# Fitting a nanobody to the RNase H domain of At1g65750

This site asks a binder to cover exposed aromatic side chains while accommodating the polar and charged groups around them, which are costly to strip of water. The target is the RNase H type-1 domain of the putative ribonuclease H protein At1g65750 from Arabidopsis thaliana, and the binder is a 119-residue nanobody. Nothing here is measured: structures and binding outcomes alike are computed.

Target sequence: CVGWVKVNTDGASRGNPGLASAGGVLRDCTGAWCGGFSLNIGRCSAPQAELWGVYYGLYFAWEKKVPRVELEVDSEVIVGFLKTGISDSHPLSFLVRLCHGFLQKDWLVRIVHVYREANRLADGLANYAFS

Starting nanobody: EVQLVESGGGLVQAGGSLRLFCAASGFTFSDYIMAWLRQAPGKRREWVALIFPGGNTLYAKSVKDRFTISRDNAKNTVSLQMNSLKPEDTAIYFCAKFNDDDEDDGLSWGQGTQVTVSS

A model of the two together, with the target as the first chain:
């Protein structure tokens, strides 16, 4: 538990495609809040919003010098893309490669699928970015 | 029709500076992520910098702290200020717009502007 930080991320959009945002929350192993973000993405698809949330969450944790990250995402499809990759011709391939660049840095990252109930604060921060 | 027109490229000595400009039209500029990419001869196109509608920016590691992306939503322009230029920055630089349709290639971009950094 020591040195591990949970990073919950979520993307939200008003339509698919539509105006989109992302949010994330960082908590230490005791559950204490270590930081959070909200990001106005502009127009994109819903899967793009989710991936931007993941990317920015990893970026945010890296900039805070977090050595061990548990990345928790409520989309099984996105978790699959992050763990196994996707075709180079897929429209999302660039975003997935950006995320893989962070995953390969000198730190420990675990990618875990979580259900929506466990991800409510990240969802709230994403929706707050719309305001 | 989306149009992205880059300008400001040229030849500059290592250590020098250059500012690129991109004029955008044909879409609601303030709603989209904008970016600069570059492609050196024989190499894959790579990301340089991007800027979100809200003003957040992200940079490739190779250019962080040397390049600055900015946007002017009133003039529909994106700029890239390039400082401390190195010969490895030599490339064609493209302005790009992130598309919001999953069935597109994901990006629209212009014809590019050549930047050449001599040692």
């Amino acid at each position: 538990c020591v040195g591990w930080v949970k990073v919950n991320t979520d993307g939200a959009s008003r339509g698919n495609p539509g105006l989109a945002s992302a949010g994330g929350v960082l908590r230490d192993c005791t559950g204490a809040w270590c930081g959070g973000f909200s990001l106005n993405i502009g127009r994109c698809s819903a899967p793009q919003a989710e991936l931007w949330g993941v990317y920015y969450g990893l970026y945010f944790a890296w900039e805070k010098k977090v050595p061990r990250v548990e990345l928790e995402v409520d989309s099984e499809v996105i978790v699959g893309f992050l763990k196994t990759g996707i075709s180079d011709s897929h429209p999302l391939s660039f975003l997935v490669r950006l995320c893989h660049g962070f995953l390969q840095k000198d730190w420990l990252v675990r990618i875990v699928h979580v259900y929506r109930e466990a991800n409510r604060l990240a969802d709230g921060l994403a929706n707050y970015a719309f305001s | 029709e989306v149009q992205l027109v880059e300008s400001g490229g040229g030849l500059v000595q290592a250590g020098g500076s250059l500012r690129l400009f991109c004029a955008a039209s044909g879409f609601t500029f303030s709603d989209y992520i904008m970016a600069w990419l570059r492609q050196a001869p024989g190499k894959r196109r790579e990301w340089v910098a991007l800027i979100f509608p809200g003003g957040n920016t992200l940079y490739a590691k190779s250019v962080k702290d040397r390049f600055t992306i900015s946007r002017d939503n009133a003039k529909n322009t994106v700029s890239l200020q390039m400082n401390s230029l190195k010969p490895e920055d030599t490339a064609i630089y493209f302005c790009a717009k992130f598309n919001d349709d999953d069935e597109d290639d994901g990006l629209s971009w212009g014809q590019g502007t050549q930047v050449t950094v001599s040692s």

Numbering is sequential along each chain and follows no antibody scheme. Each mutant is built on, and compared with, the best design so far, called the template.

## Around target Arg43 and its strand

The Asp31Thr plus Tyr32Gln mutant is predicted to be a severely impaired binder. In the template, both CDR1 residues lie against target Arg43, and Asp31 forms a backbone-to-backbone hydrogen bond with it. The mutant has no reliable modelled placement. Losing a ring beside arginine is a plausible cost, but neither substitution is isolated.

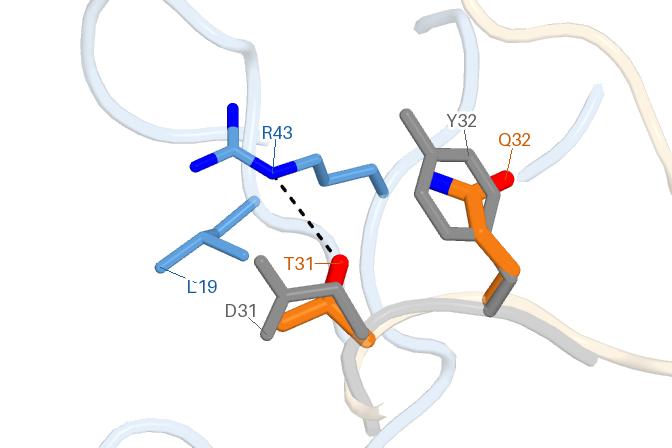
Asp31Thr and Tyr32Gln, with old side chains in gray, new ones in orange, and target Leu19 and Arg43 in blue. Only one of the repeated predictions is pictured each time, with dashes for its possible hydrogen bonds; some don't hold up in repeat predictions, and the text doesn't count them.

Judged against the template, Phe52Val with Asp100Tyr confers greatly diminished predicted binding. Binder Phe52 covers target Leu39, Ile41 and Trp52, while binder Asp100 touches target Pro17 and Cys44 and forms a salt bridge with Arg43. The pair shrinks a hydrophobic side chain and removes a charge, and either could explain why no convincing complex emerges.

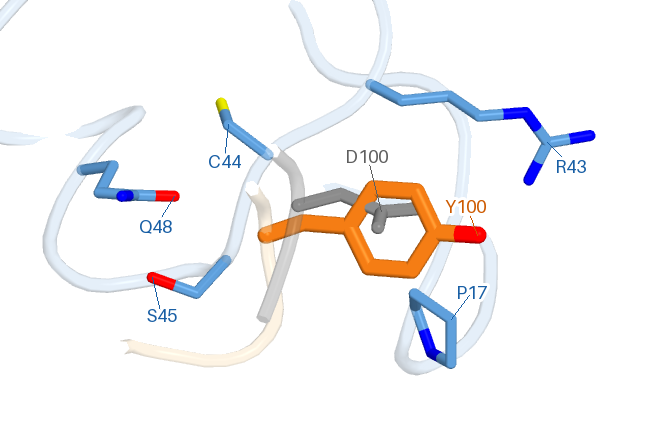
Asp100Tyr beside target Pro17, Arg43 and Cys44.

With Pro53Val and Gly54Glu, binding is expected to increase slightly, and both enter the template. Val53 keeps proline's contacts with target Ile41 and Gly42 and adds Asn40. Where Gly54 only grazes that asparagine, Glu54 rests against it and makes a hydrogen bond. Fuller coverage of the strand probably helps, though framework Arg44 also gains a salt bridge to target Asp88.

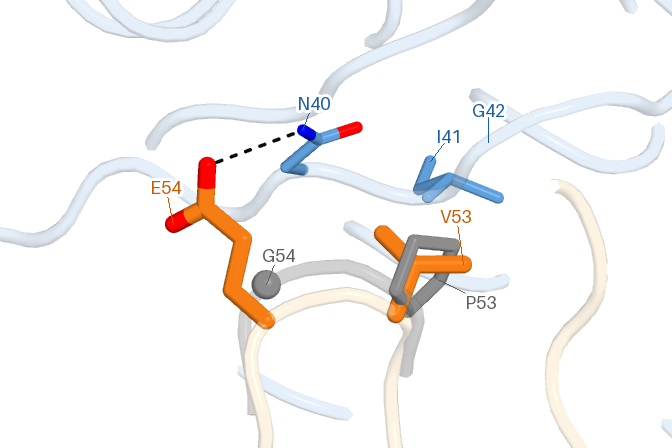
Pro53Val and Gly54Glu along target Asn40, Ile41 and Gly42.

Compared with this template, the binder carrying Glu54Asp and Asn99Ser shows a large loss of computed affinity. The original residues hydrogen-bond to target Asn40 and Gln48 respectively, the latter through a backbone group. The mutant cannot be placed with confidence. Aspartate may be too short to reach Asn40, but the CDR3 substitution could matter as much.

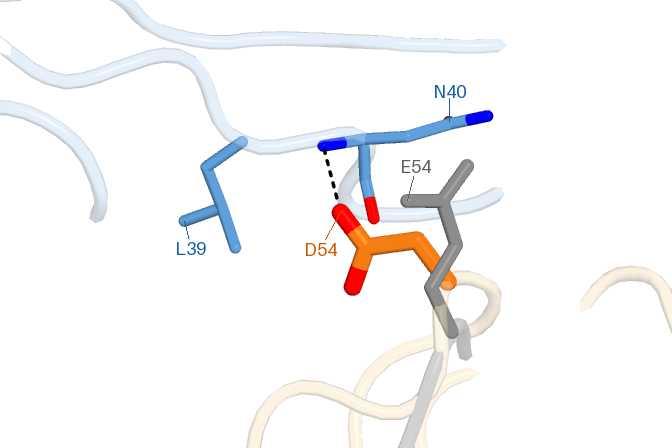
Glu54Asp near target Leu39 and Asn40.

## The aromatic face of the helices

Leu58Ile is expected to leave binding about as it is, so leucine stays. Binder Leu58 lies against target Tyr55 and Tyr59, and isoleucine adds Tyr56. Meanwhile binder Phe52 leaves that tyrosine, and binder Lys64 loses its salt bridge to target Glu63. Gains and losses appear to cancel.

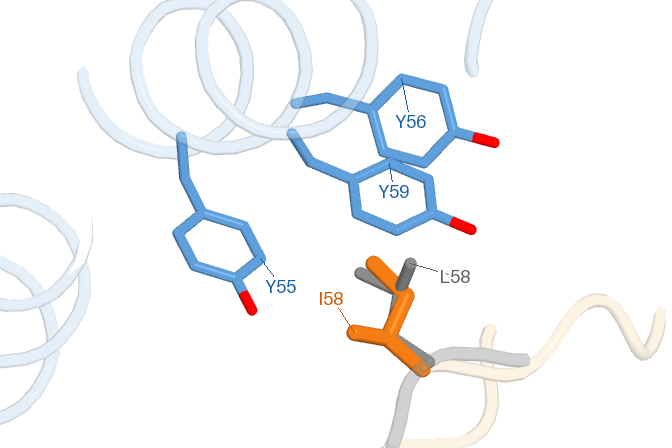
Leu58Ile beside target Tyr55, Tyr56 and Tyr59.

Should Phe98Gln be made, predicted recognition continues essentially unaltered, and the template keeps phenylalanine. This CDR3 ring contacts target Trp52, Phe94 and Leu95. Glutamine gives up the last two but reaches target Gln48 and hydrogen-bonds to Trp52, while binder Asp105 gains a salt bridge to target Arg97. Polar contacts seem to repay the lost packing.

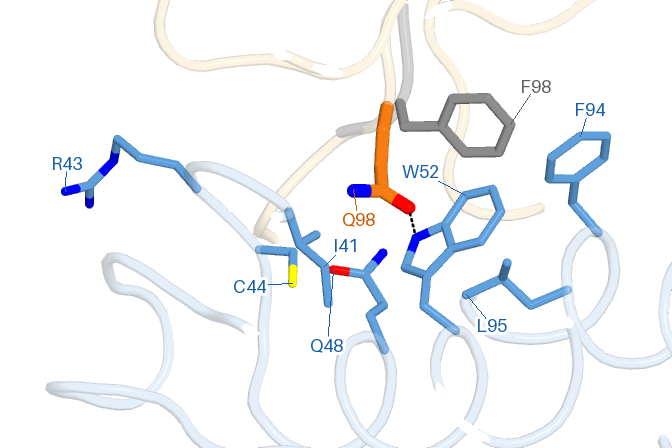
Phe98Gln among target Gln48, Trp52, Phe94 and Leu95.

For Phe98Tyr, the computed verdict is a much poorer binder. Only a hydroxyl is added to the ring that meets target Trp52, Phe94 and Leu95, yet no dependable binding mode remains. Since glutamine is tolerated, polarity alone is an unlikely cause. The rigid ring may push its hydroxyl somewhere without room or a partner.

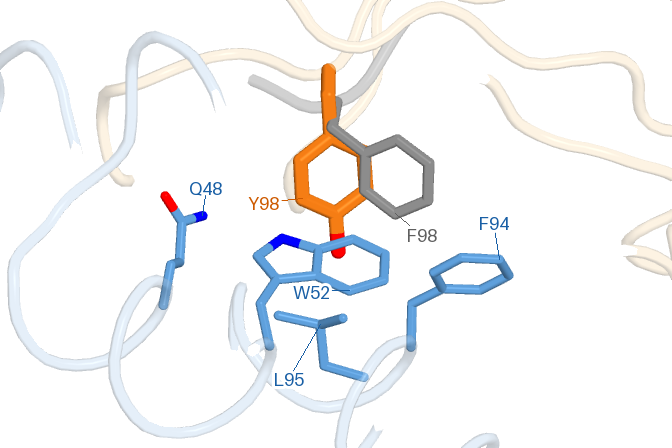
Phe98Tyr with target Gln48, Trp52, Phe94 and Leu95.

## Opposite target Asn40 and Arg43

Relative to the template, Glu54Gly confers diminished predicted binding. Glutamate's packing and hydrogen bond with target Asn40 give way to a bond between backbones. The nanobody shifts, losing its salt bridge to target Asp88 and hydrogen bond to Gln48. Because Val53 remains, this reversion supports a contribution from Glu54 itself.

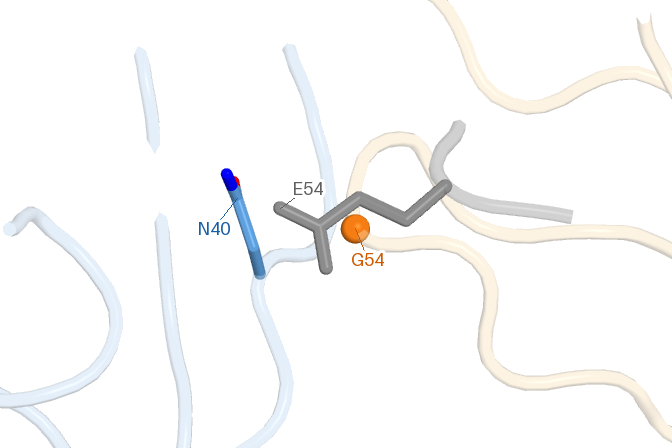
Glu54Gly next to target Asn40.

With Asp31Glu, binding is expected to decrease. Glutamate keeps the packing and backbone hydrogen bond with target Arg43 and even adds a salt bridge, so local contacts do not explain the result. The cost may lie elsewhere: binder Asn99 loses its bond to target Gln48, and binder Lys61 approaches the similarly charged target Lys105.

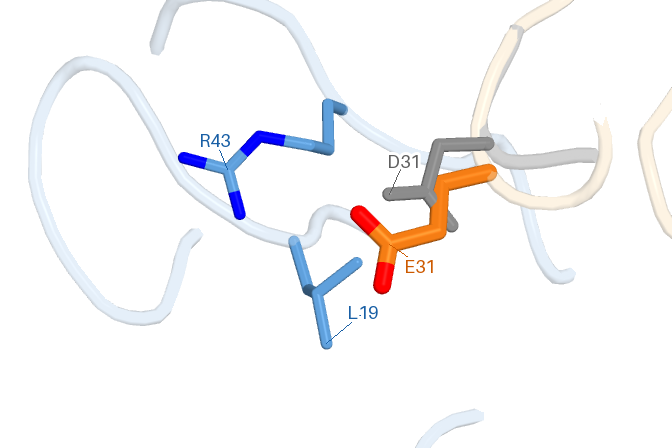
Asp31Glu near target Leu19 and Arg43.

The binder carrying Tyr32Glu shows a steep loss of predicted affinity. Tyrosine rests against target Arg43, and although an acid looks like a natural partner for arginine, the mutant finds no trustworthy placement. Together with the earlier mutant containing Gln32, this suggests that a broad aromatic surface serves better here than a flexible polar chain.

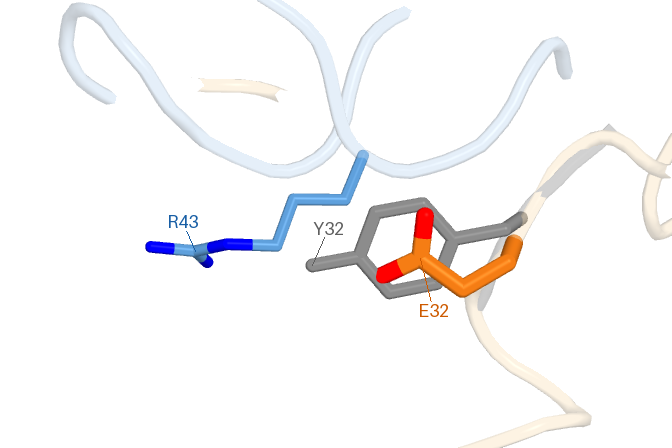
Tyr32Glu beside target Arg43.

## CDR3 and the loop around target Pro91

Asp104Gly is expected to improve binding, and it joins the template. Aspartate only brushes target Pro91, and glycine has equally faint contact with Ser89, His90 and Pro91. Elsewhere, binder Leu50 gains target Tyr55, while binder Arg44 loses its salt bridge to Asp88. Direct contacts explain little, but glycine may let CDR3 settle more comfortably.

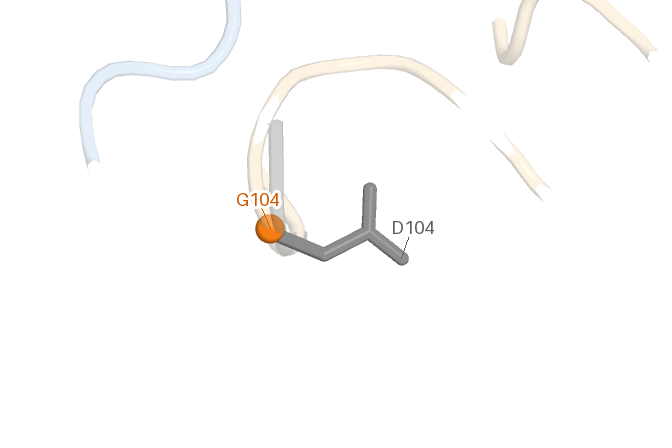
Asp104Gly, with no target residue close enough to draw.

Should Gly104Arg be made, modelled recognition deteriorates slightly. Glycine's marginal contacts shrink to a glancing one with target Pro91, so the long cation finds no real partner. Both aspartate and arginine trail glycine, which points more toward backbone freedom or small size than toward a preferred charge.

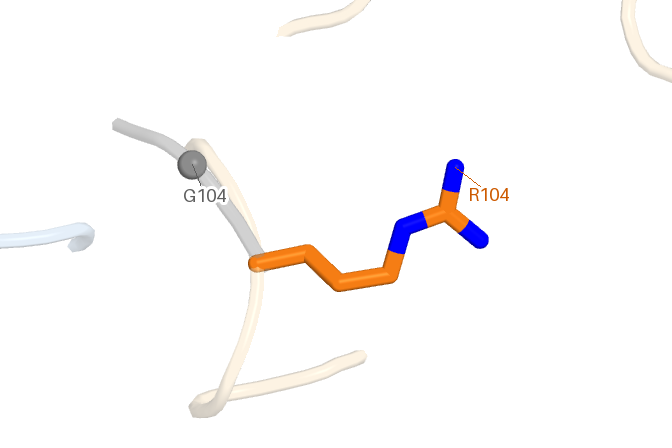
Gly104Arg, with the old binder laid onto the new pose and no target residue near enough to show.

## The target's tyrosine cluster

Leu58Tyr yields what is predicted to be an impaired binder. In this template, leucine touches target Tyr55, Tyr56 and Tyr59, whereas tyrosine keeps only the latter two. Binder Leu50 and Phe52 also lose their contacts with the cluster, suggesting that the larger ring disturbs its neighbours' fit.

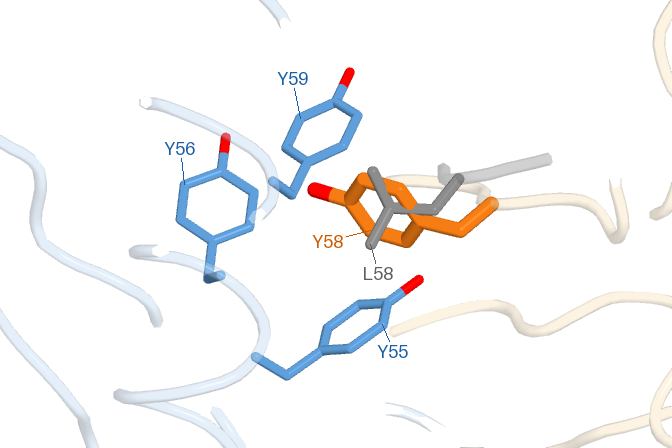
Leu58Tyr facing target Tyr55, Tyr56 and Tyr59.

Judged against the current template, Leu58Ile confers improved predicted binding and is carried forward. Both isomers touch the same target tyrosines, but framework Trp47 gains contact with target Phe94. The substitution is neutral with Asp104 and favorable with Gly104, where it no longer costs the Phe52 and Lys64 contacts. A small change of shape can evidently depend on another loop.

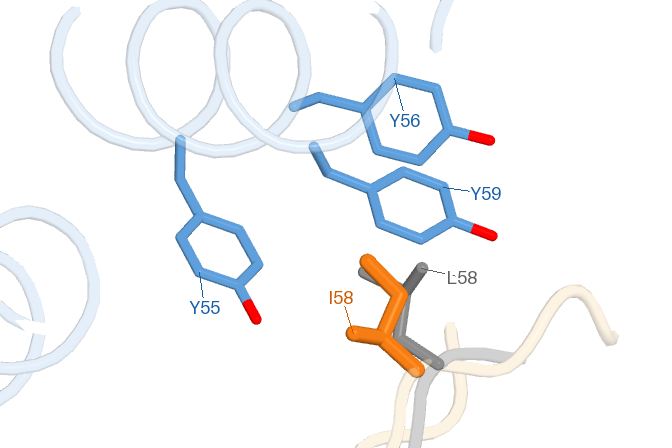
Leu58Ile against target Tyr55, Tyr56 and Tyr59.

## Between target Trp52 and Phe94

With Phe98Glu, binding is expected to fall below the template's. Like glutamine, glutamate trades target Phe94 and Leu95 for Gln48 and a hydrogen bond to Trp52. Framework Leu37 and Trp47 also lose Phe94. Partly burying a charge may explain why it fares worse than the amide, although the templates differ.

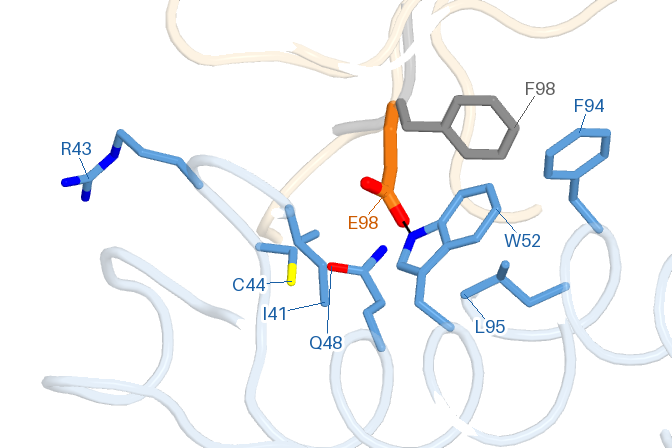
Phe98Glu among target Gln48, Trp52, Phe94 and Leu95.

The mutant combining Ile58Leu and Phe98Glu shows a large loss of computed affinity. Leu58 retains the target tyrosines, and Glu98 makes the same trade as before, but binder Leu50 now also loses target Tyr55. The drop exceeds that for Phe98Glu alone, consistent with isoleucine suiting this background.

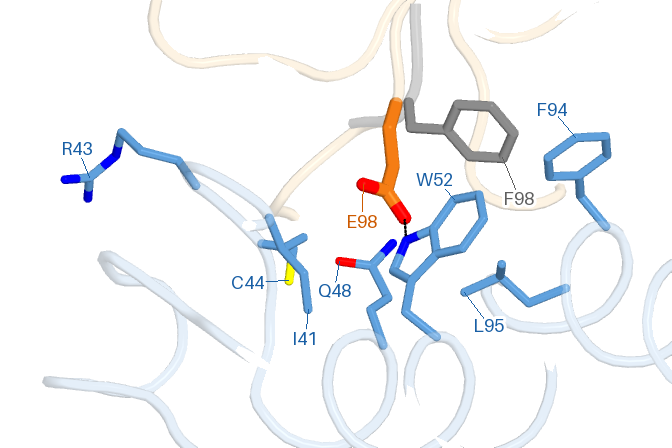
Phe98Glu near target Gln48, Trp52, Phe94 and Leu95.

Phe98Leu with Asp105Glu is expected to weaken binding sharply. Binder Leu98 keeps target Trp52 and Phe94 but misses Leu95. Binder Asp105 skims several target residues from Asp88 to Phe94, whereas glutamate only grazes Pro91. Looser packing is a plausible cause, but the two substitutions cannot be separated.

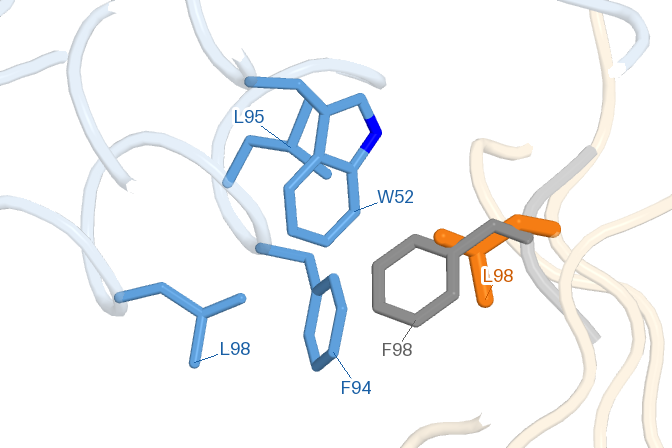
Binder Phe98Leu beside target Trp52, Phe94, Leu95 and Leu98.

## The whole interface

The best design carries Pro53Val, Gly54Glu, Leu58Ile and Asp104Gly. It is predicted to bind far better than the start, with moderate confidence in the modelled interface.

Final nanobody: EVQLVESGGGLVQAGGSLRLFCAASGFTFSDYIMAWLRQAPGKRREWVALIFVEGNTIYAKSVKDRFTISRDNAKNTVSLQMNSLKPEDTAIYFCAKFNDDDEGDGLSWGQGTQVTVSS

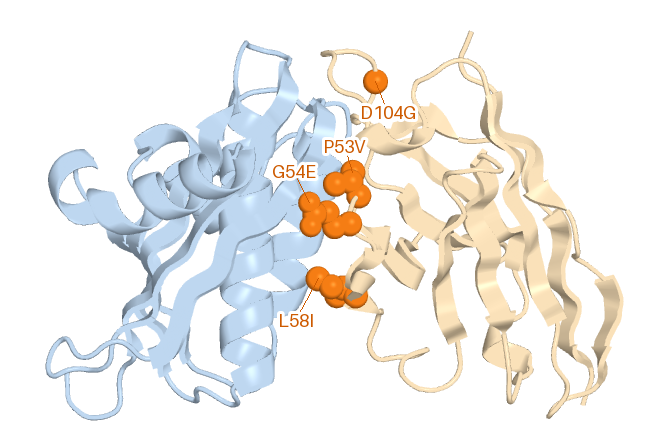
The final complex, with the target pale blue, the binder pale orange and side chains that differ from the start as orange spheres.

Along the target's strand, the predictions favor binder Asp31, an aromatic Tyr32 and an acidic Asp100 around Arg43, with Val53 and the long, hydrogen-bonding Glu54 at Asn40. Over the helices, they favor hydrophobic cover: binder Phe52 on target Trp52, branched Ile58 on the tyrosines, and Phe98 between Trp52 and Phe94, where neutral glutamine is also tolerated in an earlier template. Support for binder Phe52, Val53 and Asp100 rests only on contacts and paired substitutions. At binder position 104, glycine is preferred.

On the binder, the predictions argue against tyrosine at 58 or 98, glutamate at 31, 32 or 98, and removing the side chain at 54. They also caution against choosing a residue on charge alone, since even a new salt bridge can accompany a poorer overall fit.